Biochemist: The target is a DUF488 family protein from Sorangium cellulosum.

Target sequence: MIARYQIVRGRRRDGDPLPEGKRYDTRKHTQHVLRPTPEIVEAFLSDPSQAGFERFRAAYIAVLDQRFAEQASRFDALAQEARQGDVFLGCNCPTARQPDVRRCHTSLALEYLARKYPDLEVRFAAR

Starting minibinder: MKQEILLKIDQIGADIFDKTFQKLLKYFDENGVKDEDIDYDEMYKIVYRIKKEFEETMQKLLNQ

Predicted starting complex, target first:
Amino acid sequence: MIARYQIVRGRRRDGDPLPEGKRYDTRKHTQHVLRPTPEIVEAFLSDPSQAGFERFRAAYIAVLDQRFAEQASRFDALAQEARQGDVFLGCNCPTARQPDVRRCHTSLALEYLARKYPDLEVRFAAR
Amino acid sequence: MKQEILLKIDQIGADIFDKTFQKLLKYFDENGVKDEDIDYDEMYKIVYRIKKEFEETMQKLLNQ
């Protein structure tokens, strides 16, 4: 199964314990294959409108498409881990600056993986 | 093979951050440190730097 989790800078709430399984930090400054670029994140944070989100979504999908074409084995290895156990993609969202997890790159990454690997159990955030 | 090792480094990096942060907060609770006395921003910077140093060092060693 693959889902997201929140990387917190404080105490975790009782209803949101640290998930058991393989956790990955996918934030912009990491080397994870699902990371967004700093430029598209900063552009979205500067214009968090619906139009700003649509531009972010399109730009992020284009980044993933290029990486899928060039580094498909990294996506395949992640997908295989999700077939064998529980995988969690980390981001800071929800935060005051980005309260809607559906606009987070991790949610977009889950949509992308569901399309590329239809056999994966993908769990989307309810919030 | 190489991509599996890179994923493992990323997984260990997440564990370093998440578990170190939890252990520090548990230690503070056990020693009666009040939440108002914890500088969360500074604690975050330190723990995140440890995570980054691990990831960068391991990635450098793999590219030698």
């Amino acid at each position: 199964m693959i889902a997201r989790y929140q990387i917190v800078r404080g105490r975790r709430r009782d209803g949101d314990p640290l998930p058991e399984g393989k956790r990955y930090d996918t934030r912009k400054h990491t080397q994870h294959v699902l990371r967004p670029t700093p430029e598209i994140v900063e552009a979205f944070l500067s214009d968090p409108s619906q139009a700003g989100f649509e531009r972010f979504r399109a730009a992020y999908i284009a980044v993933l498409d290029q990486r899928f074409a060039e580094q498909a084995s990294r996506f395949d290895a992640l997908a295989q881990e999700a077939r064998q156990g529980d995988v969690f993609l980390g981001c800071n969202c929800p935060t005051a600056r980005q309260p809607d997890v559906r606009r987070c790159h991790t949610s977009l990454a889950l949509e992308y993986l569901a399309r590329k690997y239809p056999d994966l159990e993908v769990r989307f955030a309810a919030r | 093979m190489k991509q599996e090792i890179l994923l493992k480094i990323d997984q260990i990096g997440a564990d370093i951050f998440d578990k170190t942060f939890q252990k520090l907060l548990k230690y503070f609770d056990e020693n009666g440190v009040k939440d108002e006395d914890i500088d969360y921003d500074e604690m975050y910077k330190i723990v995140y730097r440890i995570k980054k140093e691990f990831e960068e060092t391991m990635q450098k060693l793999l590219n030698q």

Structural biologist: The structures and binding outcomes here are all computed predictions, not measurements.

Biochemist: Good or bad for binding: Leu7Phe + Leu25Asp + Lys51Arg in the binder?

Structural biologist: Very bad, by prediction. In the starting design, our baseline, Leu7 nestles among target Tyr24, Ala77, Leu78 and Glu81, Leu25 lies against target Arg11, and Lys51 pairs with target Asp25. The mutant has no reliable placement, so I can't single out an edit.

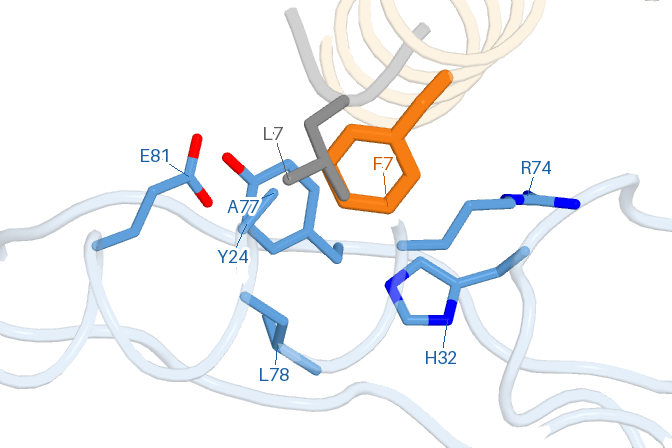
Leu7Phe near target Tyr24, Ala77 and Leu78, with the old side chain gray, the new one orange and target residues blue. In every panel, a dashed line is a polar contact in that particular model; some don't hold up in repeat predictions, and the text doesn't count them.

Biochemist: Is the Leu7Trp + Asp18Phe + Tyr40Trp mutant predicted to bind more strongly?

Structural biologist: No, it appears far weaker, with no convincing bound arrangement. Phenylalanine cannot reproduce Asp18's hydrogen bond to target Tyr5 or its salt bridge with target Arg23. Bulky tryptophans might also disturb Leu7's site and Tyr40's hydrogen bond to target Arg11.

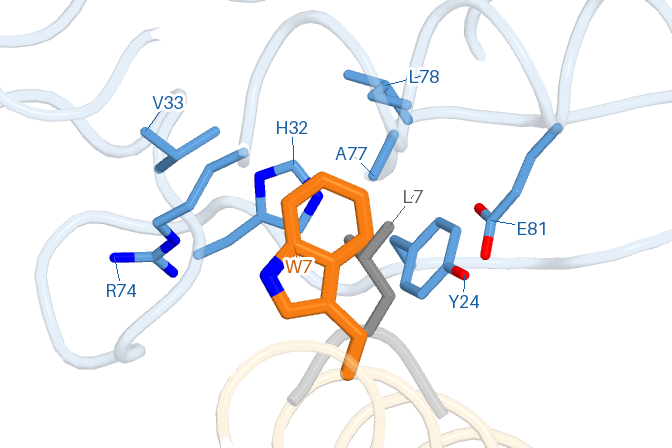
Leu7Trp beside target Tyr24, Ala77, Leu78 and Glu81.

Biochemist: Is binding gained or reduced with Asp18Glu + Lys51Phe?

Structural biologist: Greatly reduced in the prediction, and the binder's position is uncertain. Glutamate keeps the charge but may be too long to fit target Tyr5 and Arg23, while phenylalanine cannot form a salt bridge with target Asp25.

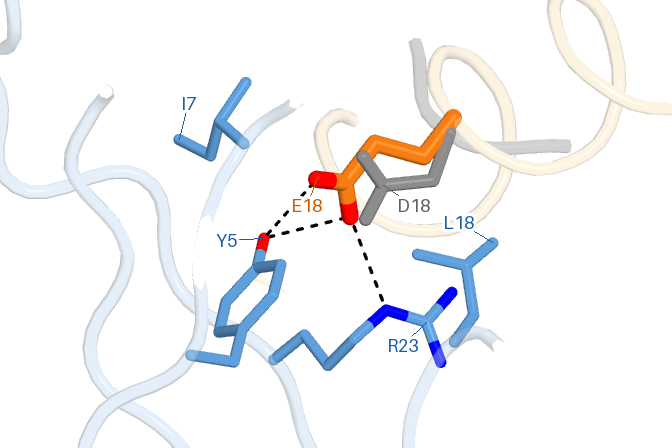
Asp18Glu beside target Tyr5 and Arg23.

Biochemist: Should I expect Gln3Glu + Tyr44Arg to leave binding intact, or change it?

Structural biologist: Expect a change for the better. Binder Glu3 stays against target Ser73 and Arg74 and adds a hydrogen bond to Ser73. Binder Arg44 bonds to the backbone of target Arg9 despite their like charges, while binder Tyr48 takes over the old tyrosine's hydrogen bond to target Arg27. Either edit could be responsible, and both enter the baseline.

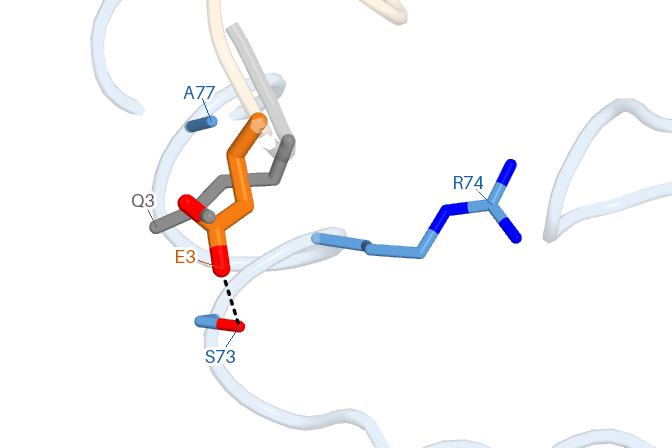
Gln3Glu beside target Ser73 and Arg74.

Biochemist: I'm worried Ala14Ser + Tyr48Glu might wreck binding. Should I be?

Structural biologist: Yes, binding is predicted to worsen. Binder Ser14 adds hydrogen bonds to the backbone of target Arg23 and Asp25, and Glu48 trades tyrosine's contacts with target Arg27 for salt bridges to target Arg9 and Arg27. These look favorable, so they don't explain the decline.

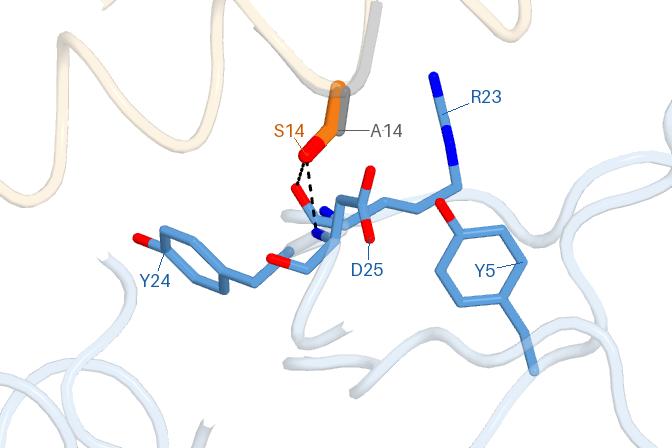
Ala14Ser beside target Arg23, Tyr24 and Asp25.

Biochemist: Good or bad for binding: Glu3Arg + Arg44Phe?

Structural biologist: Predicted to be very bad, and no trustworthy complex emerges. Arginine at binder position 3 might repel target Arg74, and phenylalanine's side chain cannot hydrogen-bond to the backbone of target Arg9.

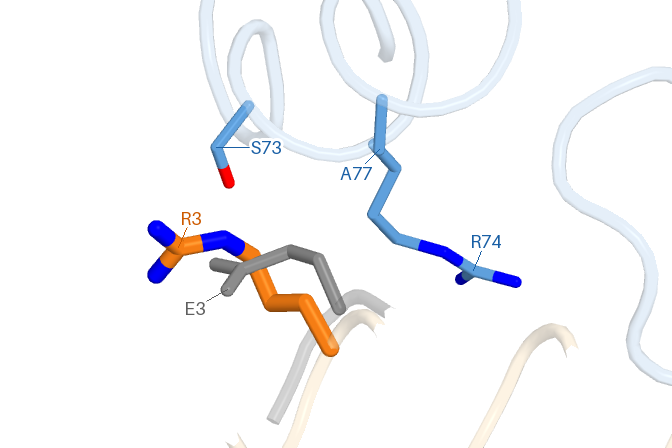
Glu3Arg near target Ser73 and Arg74.

Biochemist: Is Leu7Asp + Asp10Trp + Lys51Phe predicted to bind more strongly?

Structural biologist: No, it appears weaker. Binder Asp7 leaves leucine's site for target His32, Val33 and a salt bridge with Arg74. Binder Trp10 lies along target Thr30, Gln31 and His32, giving up Tyr24, and binder Phe51 exchanges the salt bridge to target Asp25 for contact with His29. The new contacts may not repay the lost nonpolar packing.

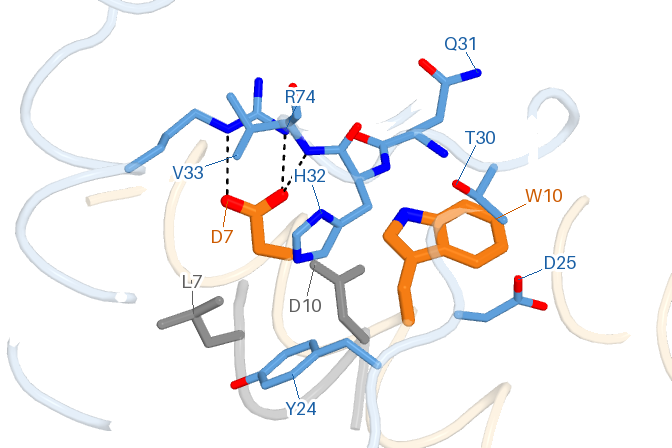
Asp10Trp and Leu7Asp among target Tyr24, Gln31, His32 and Arg74.

Biochemist: Is binding gained or reduced with Asp10Trp + Tyr40Trp?

Structural biologist: Modelled binding is sharply reduced. In the baseline, Asp10 rests against target Tyr24 and His32, and Tyr40 hydrogen-bonds to target Arg11. The larger rings may fit poorly, but the mutant's placement is too doubtful to tell.

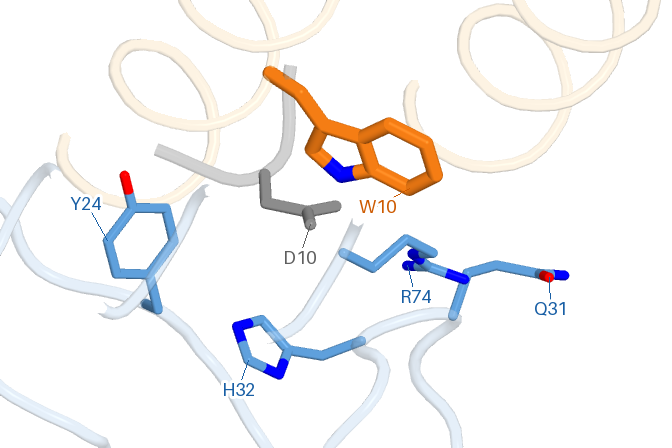
Asp10Trp overlaid on the baseline pose, near target Tyr24 and His32.

Biochemist: Should I expect Glu3Asp + Arg44Asn + Tyr48Arg to leave binding intact, or change it?

Structural biologist: Expect a change for the worse. Binder Asp3 keeps glutamate's contacts, but Asn44 loses the hydrogen bond to target Arg9. Binder Arg48 finds no lasting partner, perhaps because target Arg27, which the tyrosine engaged, repels it.

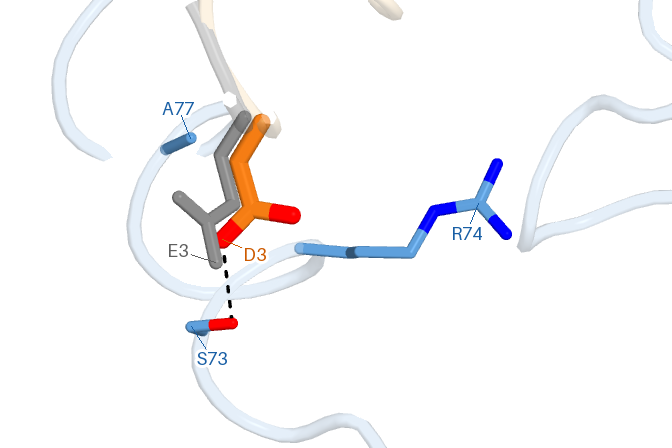
Glu3Asp beside target Ser73 and Arg74.

Biochemist: I'm worried Ala14Glu + Phe17Met + Tyr48Met might wreck binding. Should I be?

Structural biologist: Yes, predicted binding falls steeply. Binder Glu14 gains a salt bridge with target Arg9 but brings negative charge close to target Asp25. Binder Met17 loses the ring's contact with target Ile7, and Met48 lets go of target Arg27. Repulsion and lost packing could both contribute.

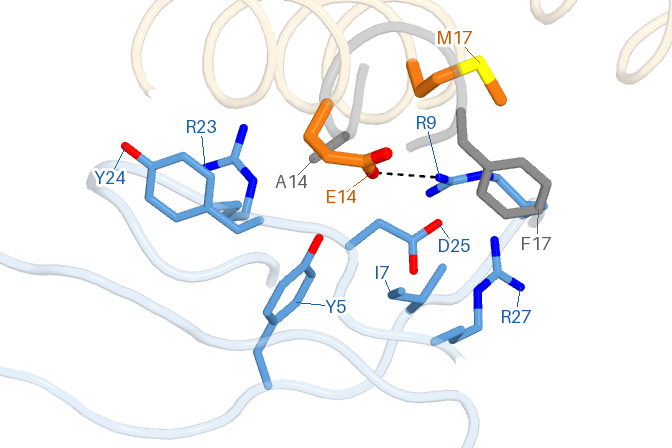
Ala14Glu and Phe17Met near target Ile7, Arg9 and Asp25.

Biochemist: Good or bad for binding: Gln11Glu + Lys51Tyr?

Structural biologist: Neither, as predicted, so the baseline stays. Binder Glu11 touches target Lys22 and Tyr24 as glutamine does. Binder Tyr51 gives up the salt bridge with target Asp25 and leans on target His29 and Thr30, suggesting that this bridge is replaceable.

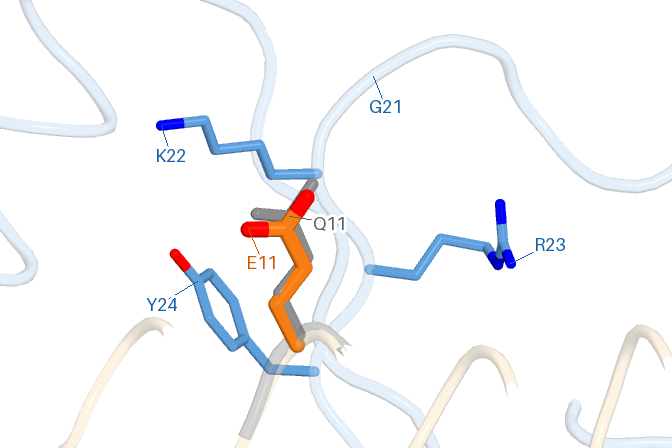
Gln11Glu beside target Lys22 and Tyr24.

Biochemist: Is Leu6Lys + Gln11Asp + Phe21Asp predicted to bind more strongly?

Structural biologist: No, it appears much weaker and cannot be placed reliably. Binder Leu6 only grazes target Arg74, but lysine there could be repelled. The short aspartates may also sacrifice Gln11's packing against target Lys22 and Tyr24, and Phe21's against target Arg9 and Gly10.

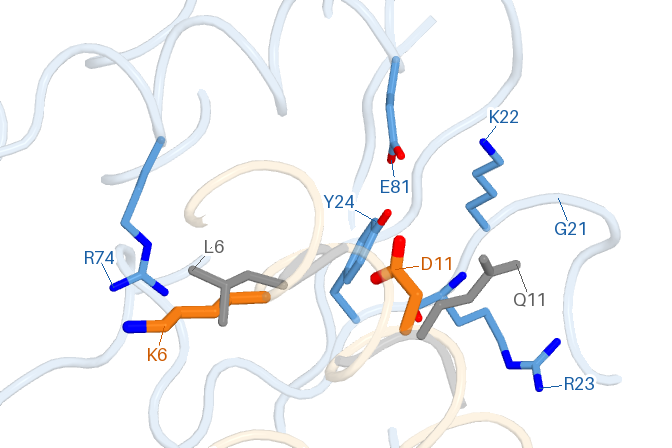
Gln11Asp and Leu6Lys overlaid on the baseline pose, near target Lys22, Tyr24 and Arg74.

Biochemist: Is binding gained or reduced with Leu7Ile + Asp18Ile + Asp35Gln?

Structural biologist: Heavily reduced, by prediction, with no clear binding mode. The binder loses the charges that pair Asp18 with target Arg23 and Asp35, in its loop, with target Arg11. Isoleucine's branching might also suit Leu7's site less well.

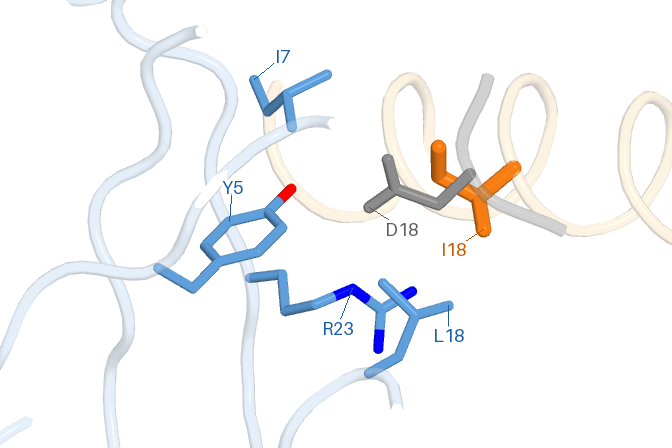
Asp18Ile overlaid on the baseline pose, near target Tyr5, Leu18 and Arg23.

Biochemist: Should I expect Gln11Asp + Asp18Glu + Gln22Asp to leave binding intact, or change it?

Structural biologist: Expect it to become much worse, with no dependable structure. Extra acid might seem suited to target Lys22 and Arg23, but binder Gln11 also lies against target Tyr24, and Gln22 against target Leu18. Side-chain length and packing may matter more here than net charge.

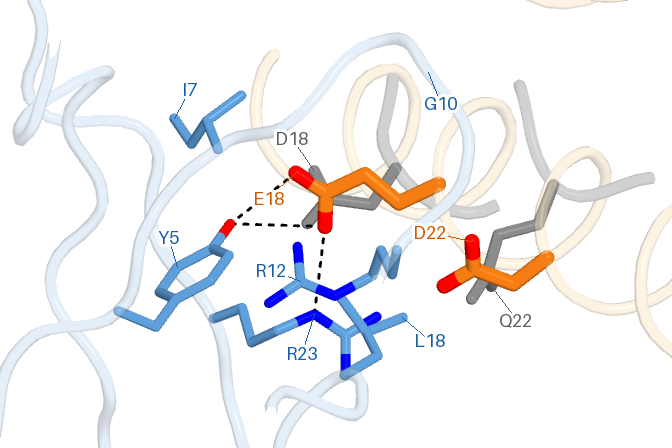
Asp18Glu and Gln22Asp near target Tyr5, Leu18 and Arg23.

Biochemist: I'm worried Leu7Glu + Gln11Glu might wreck binding. Should I be?

Structural biologist: Yes, a large loss is predicted. Binder Glu7 forfeits leucine's packing and sits near the like charge of target Glu81. Binder Glu11 keeps its contacts and is tolerated alongside Lys51Tyr, so position 7 is the likelier cause.

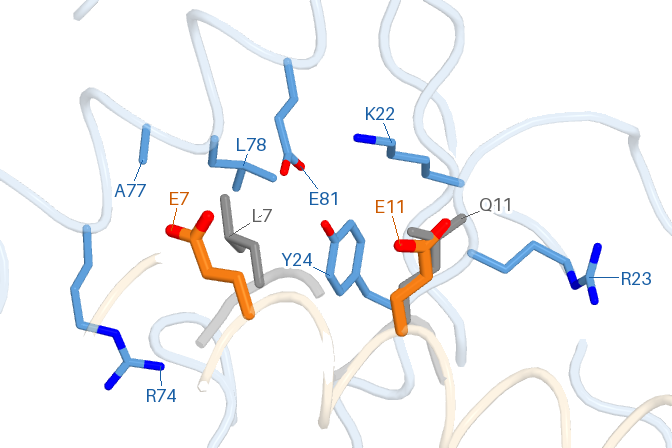
Leu7Glu and Gln11Glu near target Lys22, Tyr24 and Glu81.

Biochemist: Good or bad for binding: Glu3Gln + Ala14Tyr + Arg44Tyr?

Structural biologist: Very bad in the prediction, which leaves the complex unresolved. This reverses the earlier beneficial pair of edits and puts a large ring where binder Ala14 sits against target Arg23 and Tyr24, possibly crowding that strand.

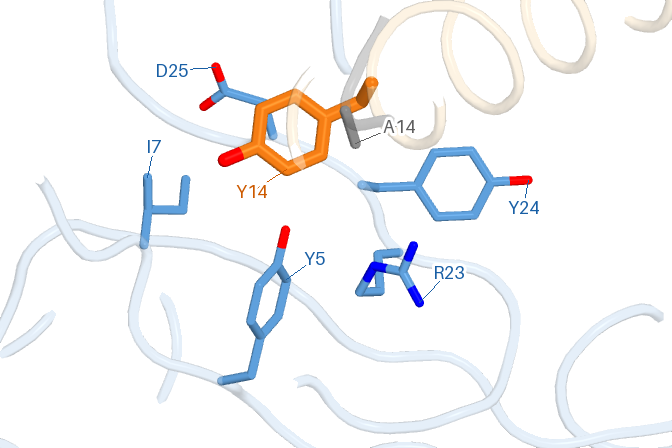
Ala14Tyr beside target Arg23, Tyr24 and Asp25.

Biochemist: Is Phe17Ala + Leu25Arg predicted to bind more strongly?

Structural biologist: No, it appears far weaker, with no settled position on the target. Alanine removes the ring covering target Ile7 and Arg9, and arginine puts positive charge where binder Leu25 meets target Arg11. Either could be costly.

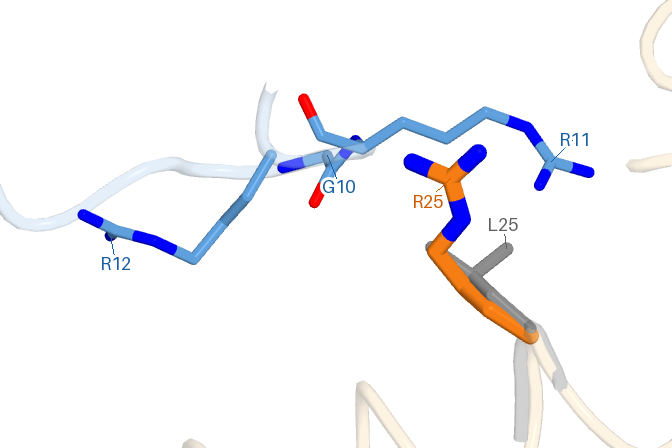
Leu25Arg overlaid on the baseline pose, near target Gly10, Arg11 and Arg12.

Biochemist: Is binding gained or reduced with Ala14Ser + Tyr48Glu + Lys51Gln?

Structural biologist: Gained, by prediction, and all three edits join the baseline. Binder Ser14 hydrogen-bonds to the backbone of target Arg23 and Asp25, and Glu48 pairs with target Arg27. Binder Gln51 replaces lysine's salt bridge with hydrogen bonds to target Asp25 and His29. The first two edits do worse without Lys51Gln, so it makes the difference in this combination, perhaps through those bonds. Its effect alone is unknown.

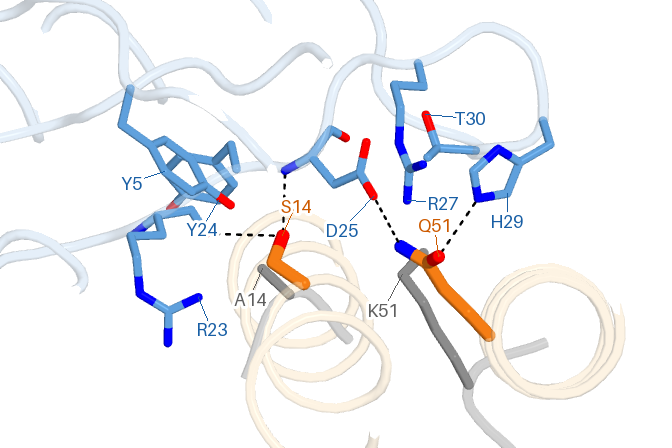
Ala14Ser and Lys51Gln near target Arg23, Asp25 and His29.

Biochemist: Which design comes out best overall?

Structural biologist: That one, with Gln3Glu + Ala14Ser + Tyr44Arg + Tyr48Glu + Lys51Gln. It is predicted to bind far better than the start, and its interface is modelled with confidence.

Final sequence: MKEEILLKIDQIGSDIFDKTFQKLLKYFDENGVKDEDIDYDEMRKIVERIQKEFEETMQKLLNQ

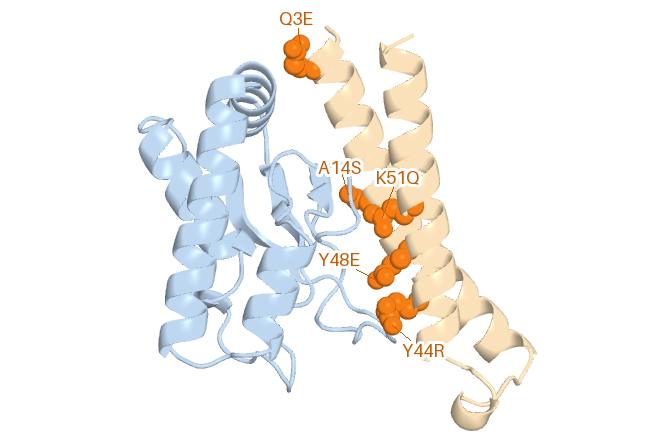
The whole final complex, with the target pale blue, the binder pale orange and side chains that differ from the start as orange spheres.

Biochemist: What does this target want from a binder?

Structural biologist: The predictions favor a first helix combining nonpolar packing with well-placed polar groups, though grouped edits make each position's role an inference. Binder Leu7 fills the patch around target Tyr24, Ala77 and Leu78, and the binder's aromatic Phe17 and Phe21 cover the target loop from Ile7 to Gly10. Binder Asp18 engages target Tyr5 and Arg23. Every mutant replacing any of these four fares worse. An acid at binder position 3 suits target Ser73 and Arg74, and a small residue at 14 suits the target strand.

The favored designs also surround target Arg11 with binder Leu25, Asp29, Asp35 and Tyr40. On the second helix, the best has Arg44 against target Arg9, Glu48 paired with target Arg27, and neutral, polar Gln51 reaching target Asp25 and His29. Binder Ser14 and Glu48 come out ahead only with Gln51.

The predictions argue against charge or extra bulk at binder position 7, large residues at 14, tryptophan at 10 or 40, and even the conservative glutamate at 18. They also disfavor mutants with positive charge at binder positions 3, 6, 25 or 48, all of which face target arginines.